User: The target is Flavin reductase domain protein FMN-binding protein, from Bacillota.

Target sequence: MEGKKALRLLPWPVTLIGTYHEGRHNLMTASWVMQVSFRPPLLMVSIAPERYTYELLTKSGEFVVSILAADQMEIANFCGTRSGRDTDKVKALGLKTKPATQVRVPLLEDCVANLECRLVSLHPAGDHVICVGEVVGGSVERGEASPLLLLDWQPGALCR

Starting minibinder: QKKKKEEYEEAKKEMKKMLKEAGVDDDDDFDLSPENFNKSFEKFEKKLKKKLPKEEALKYQMRFLFKFSFLFPN

Folding the sequences together gives this model.
């Protein structure tokens, strides 16, 4: 179907969705993330409801969106190919984290930026759920770094 | 059921196509069923890493990850 080919041409950031529940910090690679409001500042993440991250997000009501830099493809591959049910991804990758200011989910130190989010609403959409979060805090870690992008299933970076 | 089997076969074809593009001489038959997926994906990763520089291997792995995310347990 030509429409499916055209969908691949929507460009996306590559991010990690962080959750924290009952002492467990989980990270999942996600690309279907975008801002959807200015006042209040809202973003959405589209997550399949069978994912461990969805379970943790709905139980805690909080998450962090960490924007990955172009040099972090290995982190993206690792966090996208393994379950946090089985693997402590932070420890396995030796990721540096720091406390967030507004949520309980730790922030990543070496990404482009972190967005601290509180869950506002959930909207089923086909085989995914649109998880809307209010941006209540954040930090810019490597603001000059080129973000990791996805276009036509290809990883890439802005030419800067 | 039948649509899932078609998706697994499509993923297998794409995995072989990527190996061919990367210049890997591949005669393995990959089984991407849920019970064998981890072993098959590890084999795919290993073949890429053996043939390609790290960054190029990661690009192939990431293409497969996002195209066939339903195969991964994350």
């Amino acid at each position: 179907m030509e429409g499916k080919k055209a969908l691949r041409l929507l460009p996306w950031p590559v991010t990690l969705i962080g959750t924290y529940h009952e002492g467990r910090h989980n990270l999942m690679t996600a690309s279907w993330v975008m801002q959807v409001s200015f006042r209040p500042p809202l973003l959405m993440v589209s997550i399949a409801p069978e994912r461990y991250t969805y379970e943790l997000l709905t139980k805690s009501g909080e998450f962090v969106v960490s924007i990955l830099a172009a040099d972090q493809m290995e982190i993206a591959n690792f966090c996208g190919t393994r379950s946090g049910r089985d693997t402590d991804k932070v420890k396995a990758l030796g990721l540096k984290t720091k406390p967030a200011t507004q949520v309980r989910v730790p922030l990543l130190e070496d990404c482009v930026a972190n967005l601290e989010c509180r869950l506002v609403s959930l909207h089923p959409a086909g085989d995914h759920v649109i998880c809307v979060g209010e941006v209540v805090g954040g930090s810019v870690e490597r603001g000059e770094a080129s973000p990791l992008l996805l276009l036509d299933w290809q990883p890439g970076a802005l030419c800067r | 059921q039948k649509k899932k089997k078609e998706e697994y076969e499509e993923a297998k074809k794409e995995m072989k196509k990527m190996l061919k593009e990367a210049g890997v001489d591949d005669d393995d038959d990959f089984d991407l069923s849920p019970e064998n997926f981890n072993k098959s994906f590890e084999k795919f990763e290993k073949k890429l890493k053996k043939k390609l520089p790290k960054e190029e291997a990661l690009k192939y792995q990431m293409r497969f990850l996002f195209k066939f995310s339903f195969l991964f347990p994350n």

Every structure here, and every verdict on binding, is computed rather than measured. What happens with Phe41→Leu, Glu55→Lys and Lys59→Leu together in the binder?

Advisor: This candidate is a poorer predicted binder than the starting design, which remains the baseline. Each new side chain keeps its old partners on the target: Leu41 meets Thr81, Lys55 meets Met73, and Leu59 meets Met73 and Pro155. Nearby, though, the binder's Met62 loses the target's Val14 and Leu148, and the hydrogen bond to target Asn77 passes from the binder's Leu58 to its Gln61. The lost nonpolar packing may matter, but no single change can be blamed.

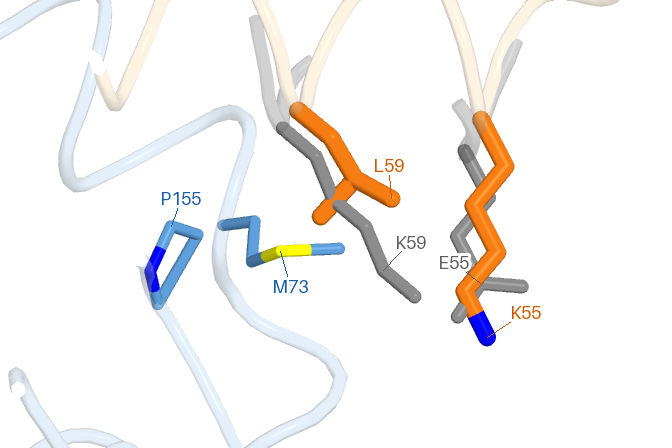
Lys59→Leu and Glu55→Lys beside target Met73 and Pro155, with old side chains in gray, new ones in orange and target residues in blue. Throughout, dashed lines are the polar contacts of just the one model drawn; the description keeps to bonds found in a majority of the models.

User: What about Lys54→His, Lys67→Val and Phe70→Glu?

Advisor: The result is a far poorer predicted binder. These positions lie in the binder's third helix, where Lys54 forms a salt bridge with target Glu74, Lys67 rests against target Trp153, and Phe70 grazes target Arg51. The candidate cannot be placed reliably on the target, so there are no new contacts to explain the drop.

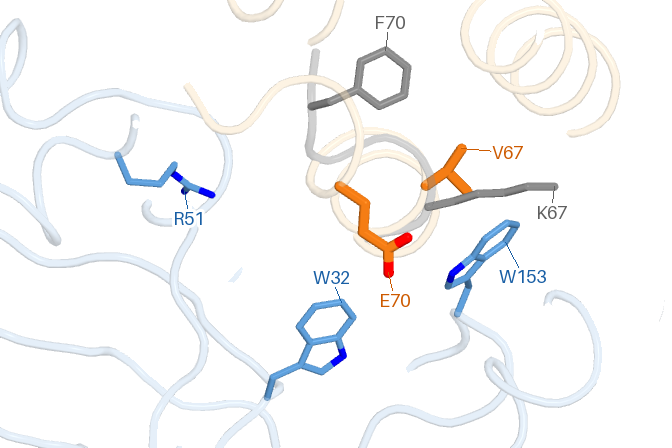
Lys67→Val and Phe70→Glu with target Trp32, Arg51 and Trp153.

User: How does Leu58→Asn fare?

Advisor: Predicted binding is about the same, so the baseline stays. In the third helix, Leu58 touches the target's Met73 and Glu74. Asparagine gives up Glu74 but keeps Met73 and the backbone hydrogen bond to target Asn77, which suggests that a nonpolar side chain is not essential here.

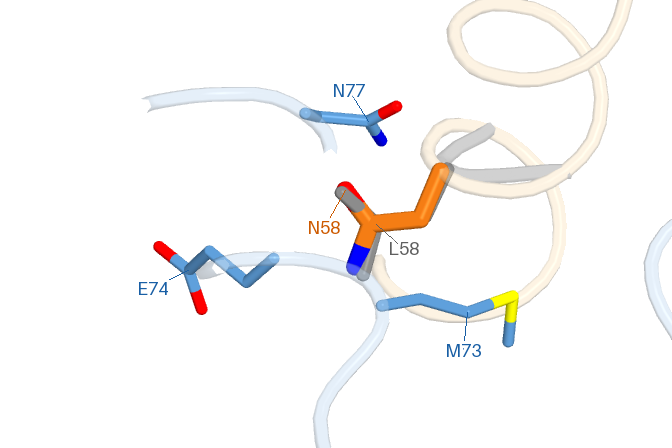
Leu58→Asn near target Met73, Glu74 and Asn77.

User: And Phe66→Asn?

Advisor: That makes a much poorer predicted binder. From the third helix, Phe66 reaches the target's Val14, Thr29, Ser31, Leu150 and Trp153. Asparagine retains only Leu150 and Trp153, adding a hydrogen bond to the latter's backbone. The binder's Glu55 and Met62 also lose target Met73 and Leu148, respectively. A small polar group probably cannot replace a ring on this largely hydrophobic patch.

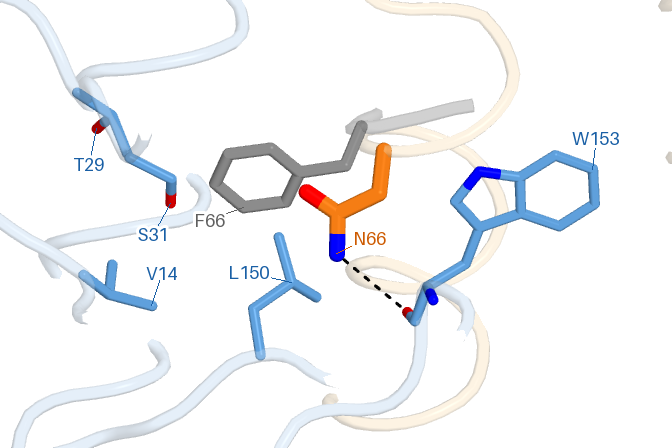
Phe66→Asn among target Val14, Thr29, Ser31, Leu150 and Trp153.

User: What does Lys59→Arg do?

Advisor: It gives a comparable predicted binder, and the baseline is unchanged. Both side chains are long and positive, and both lie against the target's Met73 and Pro155. Arginine adds a hydrogen bond to the Pro155 backbone without evident benefit.

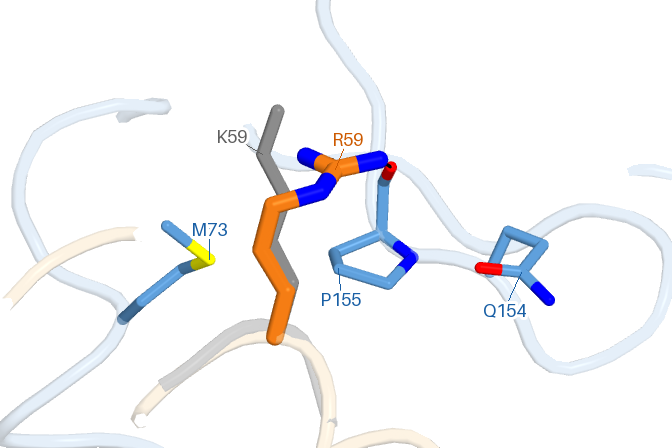
Lys59→Arg beside target Met73, Gln154 and Pro155.

User: What comes of Gln61→Ile?

Advisor: The candidate is neither a better nor a poorer predicted binder, and is not kept. Glutamine at this third-helix position only brushes the target's Asn77, whereas isoleucine sits against it. Nonpolar contact with that polar residue seems to add little.

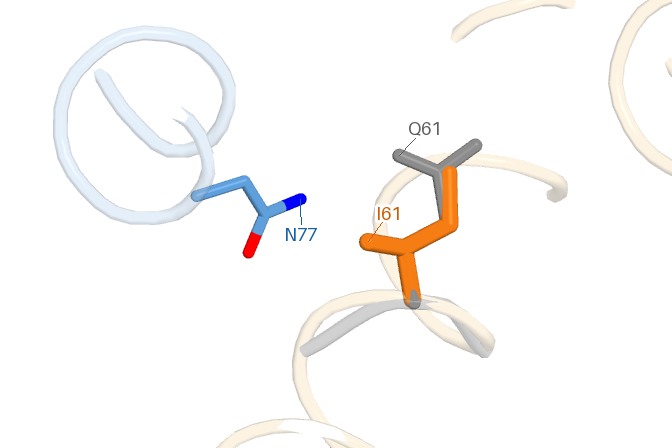
Gln61→Ile next to target Asn77.

User: Suppose Lys59→Tyr, Leu65→Gly and Pro73→Asn come together.

Advisor: They produce a far poorer predicted binder. Tyr59 trades target Met73 for packing and a hydrogen bond with Gln154. In the binder's terminal loop, Asn73 replaces proline's packing against target Ser83 with a backbone hydrogen bond. Leu65 covers the target's Gly80 and Thr81, while glycine hardly reaches Thr81. Glycine removes the side chain and tends to destabilize helices, making it a plausible cause, though its effect is not isolated.

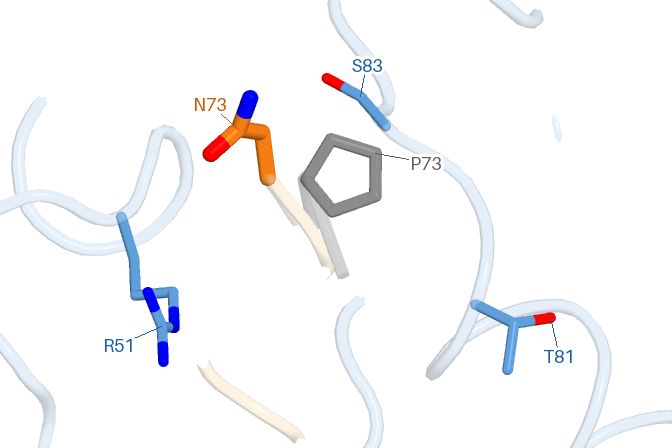
Pro73→Asn with target Arg51, Thr81 and Ser83.

User: How about Leu65→Tyr, Phe66→Gln and Lys67→Ile?

Advisor: This is a much poorer predicted binder than the baseline. The original stretch spans the target from Gly80 and Thr81 to Leu150 and Trp153, and the altered binder has no dependable modelled placement. Losing the Phe66 ring may contribute, given the asparagine result, but the other changes could too.

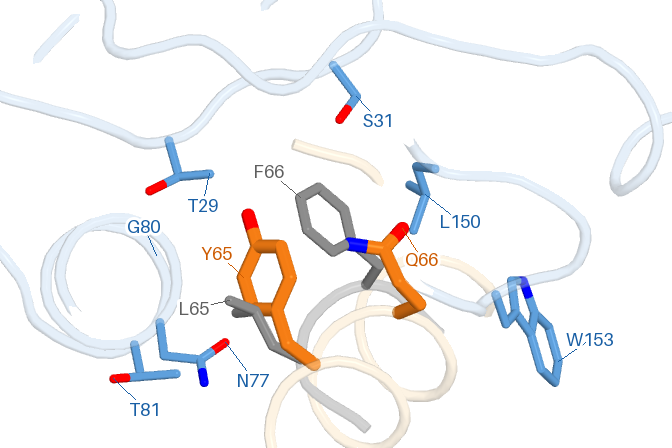
Phe66→Gln and Leu65→Tyr with target residues including Gly80, Thr81, Leu150 and Trp153.

User: What is the effect of Asn74→Trp, at the binder's C-terminus?

Advisor: The design becomes a poorer predicted binder. Asn74 touches the target's Met28 and Gly80 and hydrogen-bonds to its Arg51 and the Gly80 backbone. Tryptophan spreads onto target Thr81, Arg82 and Ser83 but loses the Arg51 bond. Its side chain has no oxygen to accept a hydrogen bond from arginine, and the wider contact apparently does not compensate.

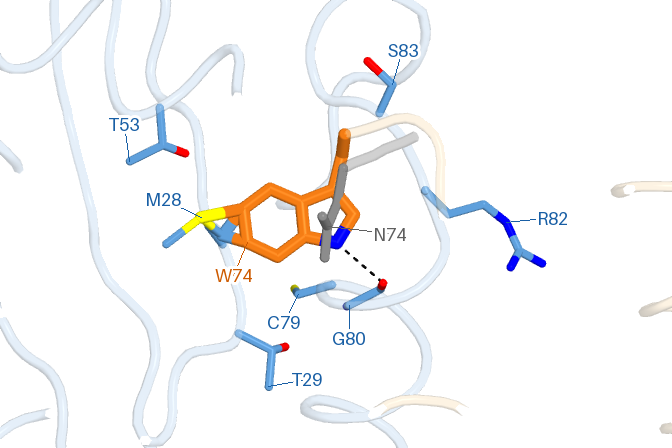
Asn74→Trp with target residues including Met28, Gly80, Arg82 and Ser83.

User: And Leu65→Phe on its own?

Advisor: A poorer predicted binder results. The ring keeps the target's Gly80 and Thr81 and adds Thr29. However, the binder's Met62 loses target Leu148, and its Asn74 loses the hydrogen bond to target Arg51. A rigid, bulky group here may disturb the fit on either side.

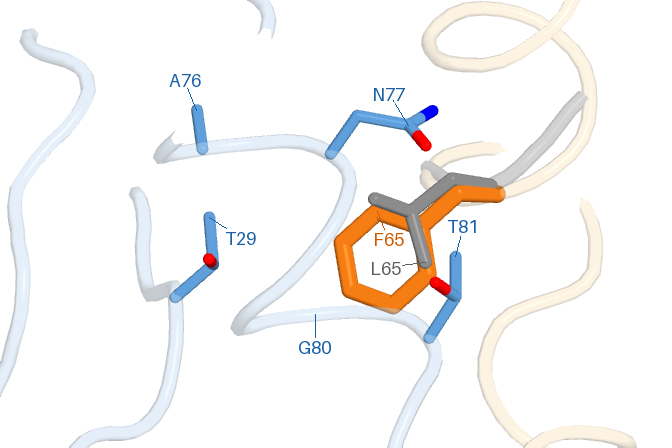
Leu65→Phe near target Thr29, Ala76, Asn77, Gly80 and Thr81.

User: Where does Phe66→Trp leave the design?

Advisor: It is a poorer predicted binder. Tryptophan keeps all of phenylalanine's partners and adds the target's Ala30, and a salt bridge appears between binder Glu45 and target Arg82. Yet the hydrogen bond from binder Asn74 to target Arg51 disappears again, so the larger ring may fit at the terminal loop's expense.

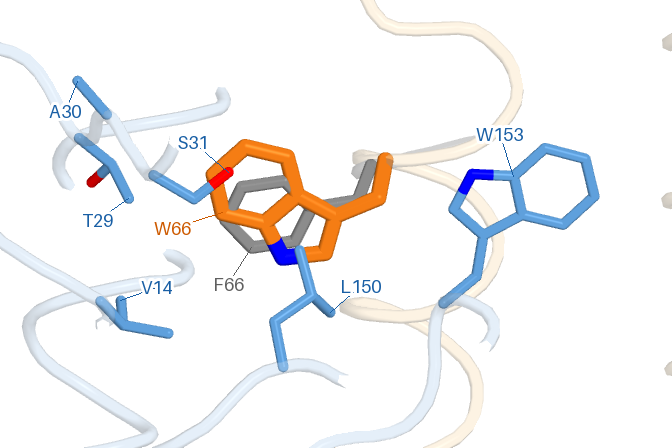
Phe66→Trp among target Val14, Thr29, Ala30, Ser31, Leu150 and Trp153.

User: What happens with Phe41→Ala, Leu58→Phe and Met62→Gln?

Advisor: Together they give a far poorer predicted binder. In the baseline, Phe41 in the second helix touches target Thr81, Leu58 touches target Met73 and Glu74, and Met62 sits among the target's Val14, Met73, Leu148 and Pro155. Polar glutamine may suit that last site badly, but no trustworthy bound arrangement emerges to show what each change does.

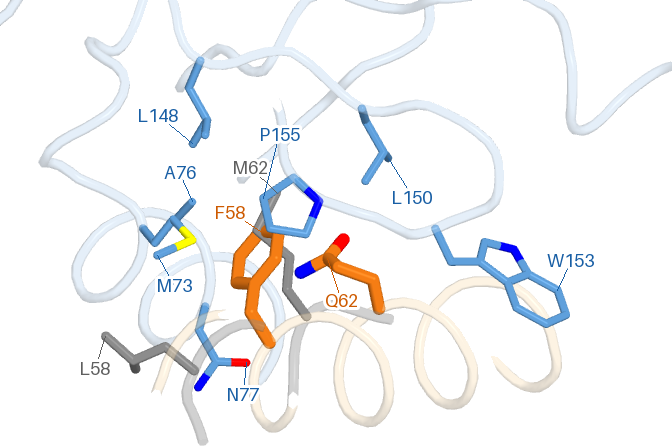
Met62→Gln and Leu58→Phe with target residues including Met73, Asn77, Leu148 and Pro155.

User: What about Arg63→Lys?

Advisor: As a predicted binder it is roughly level with the starting design, which is still the baseline. Arg63, in the third helix, lies against the target's Trp153 and Gln154. Lysine keeps the charge and the Trp153 contact, so touching Gln154 appears dispensable.

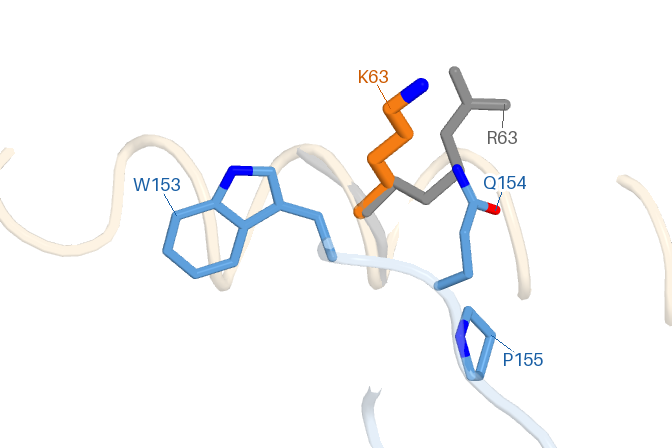
Arg63→Lys beside target Trp153, Gln154 and Pro155.

User: How does Met62→Phe fare?

Advisor: This candidate is a better predicted binder and becomes the baseline. Phenylalanine keeps methionine's contacts with the target's Val14, Met73, Leu148 and Pro155, and extends to Leu150, Trp153 and Gln154. The broad ring probably fills this hydrophobic site more completely. Elsewhere, binder Glu45 gains the salt bridge to target Arg82, while binder Glu55 loses target Met73 and binder Phe66 loses target Thr29 and Ser31.

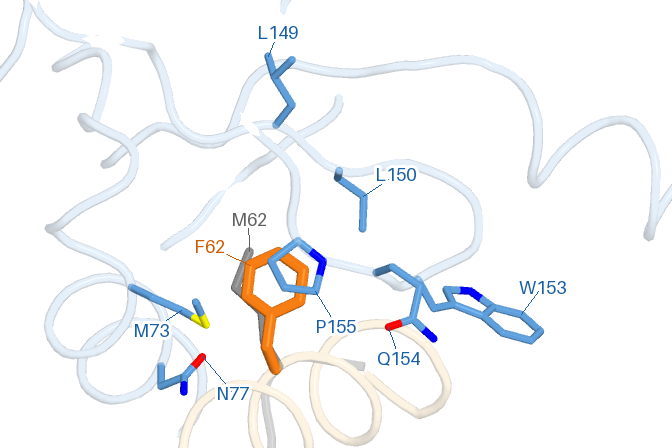
Met62→Phe with target residues including Met73, Leu150, Trp153, Gln154 and Pro155.

User: With Phe62 in place, what does Arg63→Gln do?

Advisor: Predicted binding is essentially unchanged, so arginine stays. In this baseline Arg63 touches only the target's Gln154, and glutamine keeps that contact while adding a hydrogen bond to it. The position seems not to need a positive charge.

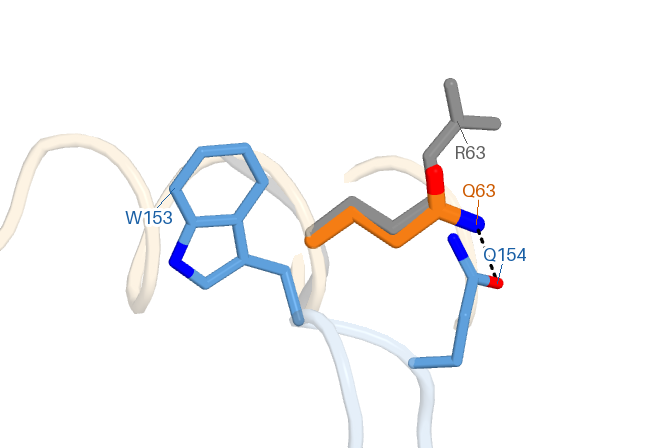
Arg63→Gln next to target Trp153 and Gln154.

User: And Asn38→Met, Lys59→Arg and Leu65→Met together?

Advisor: They make a better predicted binder than the baseline, and all three are carried forward. Position 38, in the binder's second helix, only skims target Thr81 before and after, and Arg59 keeps lysine's contacts with target Met73 and Pro155. Met65 retains the target's Gly80 and Thr81 and reaches along the same helix to Ala76 and Asn77, while binder Phe66 regains target Ser31. Flexible methionine may follow this surface better than leucine or phenylalanine. Still, although Lys59→Arg alone makes little difference in the starting design, no candidate isolates the source of this gain.

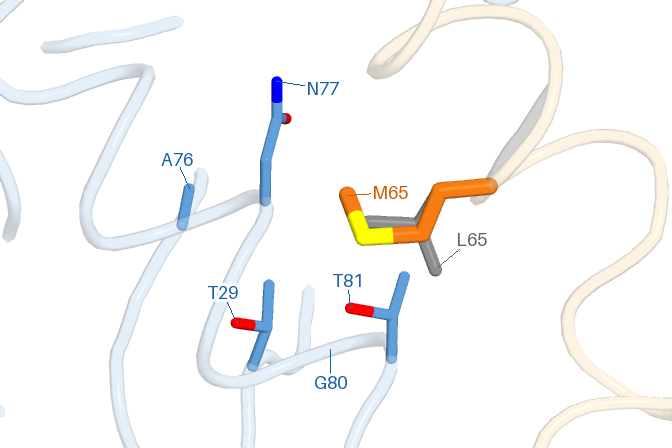
Leu65→Met near target Thr29, Ala76, Asn77, Gly80 and Thr81.

User: Which design is best overall?

Advisor: The one carrying Asn38→Met, Lys59→Arg, Met62→Phe and Leu65→Met. It is a far better predicted binder than the start, and its interface is modelled with confidence.

Its sequence: QKKKKEEYEEAKKEMKKMLKEAGVDDDDDFDLSPENFMKSFEKFEKKLKKKLPKEEALRYQFRFMFKFSFLFPN

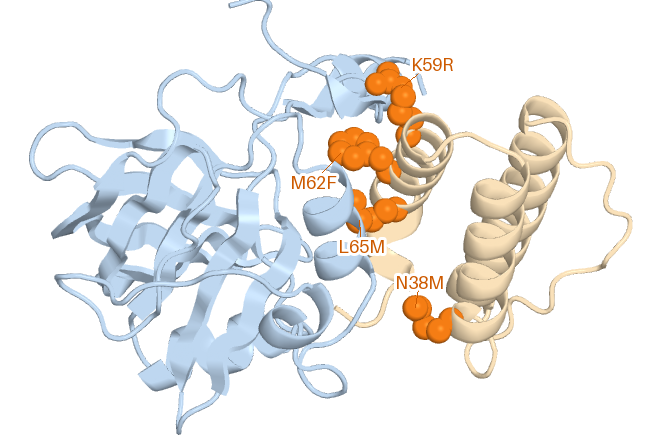
The whole final complex, with the target in pale blue, the binder in pale orange and side chains that differ from the start as orange spheres.

User: What does this target want from a binder?

Advisor: The predictions favor a helix presenting phenylalanines at binder positions 62 and 66 to the hydrophobic surface formed by the target's Val14, Met73, Leu148, Leu150, Trp153 and Pro155. At binder position 65, they appear to favor a flexible nonpolar chain lying along the target helix from Ala76 to Thr81. In the terminal loop they favor Asn74, hydrogen-bonded to target Arg51 and the Gly80 backbone. Binder positions 58, 59, 61 and 63 tolerate the single changes tried, and extra hydrogen bonds at 59 and 63 bring no clear predicted gain.

The predictions argue against a small polar residue at 66, against phenylalanine at 65 and against tryptophan at 66 or 74. Each of those larger rings adds contacts but comes with loss of the bond between binder position 74 and target Arg51. Glycine or tyrosine at 65 and glutamine at 62 also look unfavorable, though that evidence comes only from combined changes.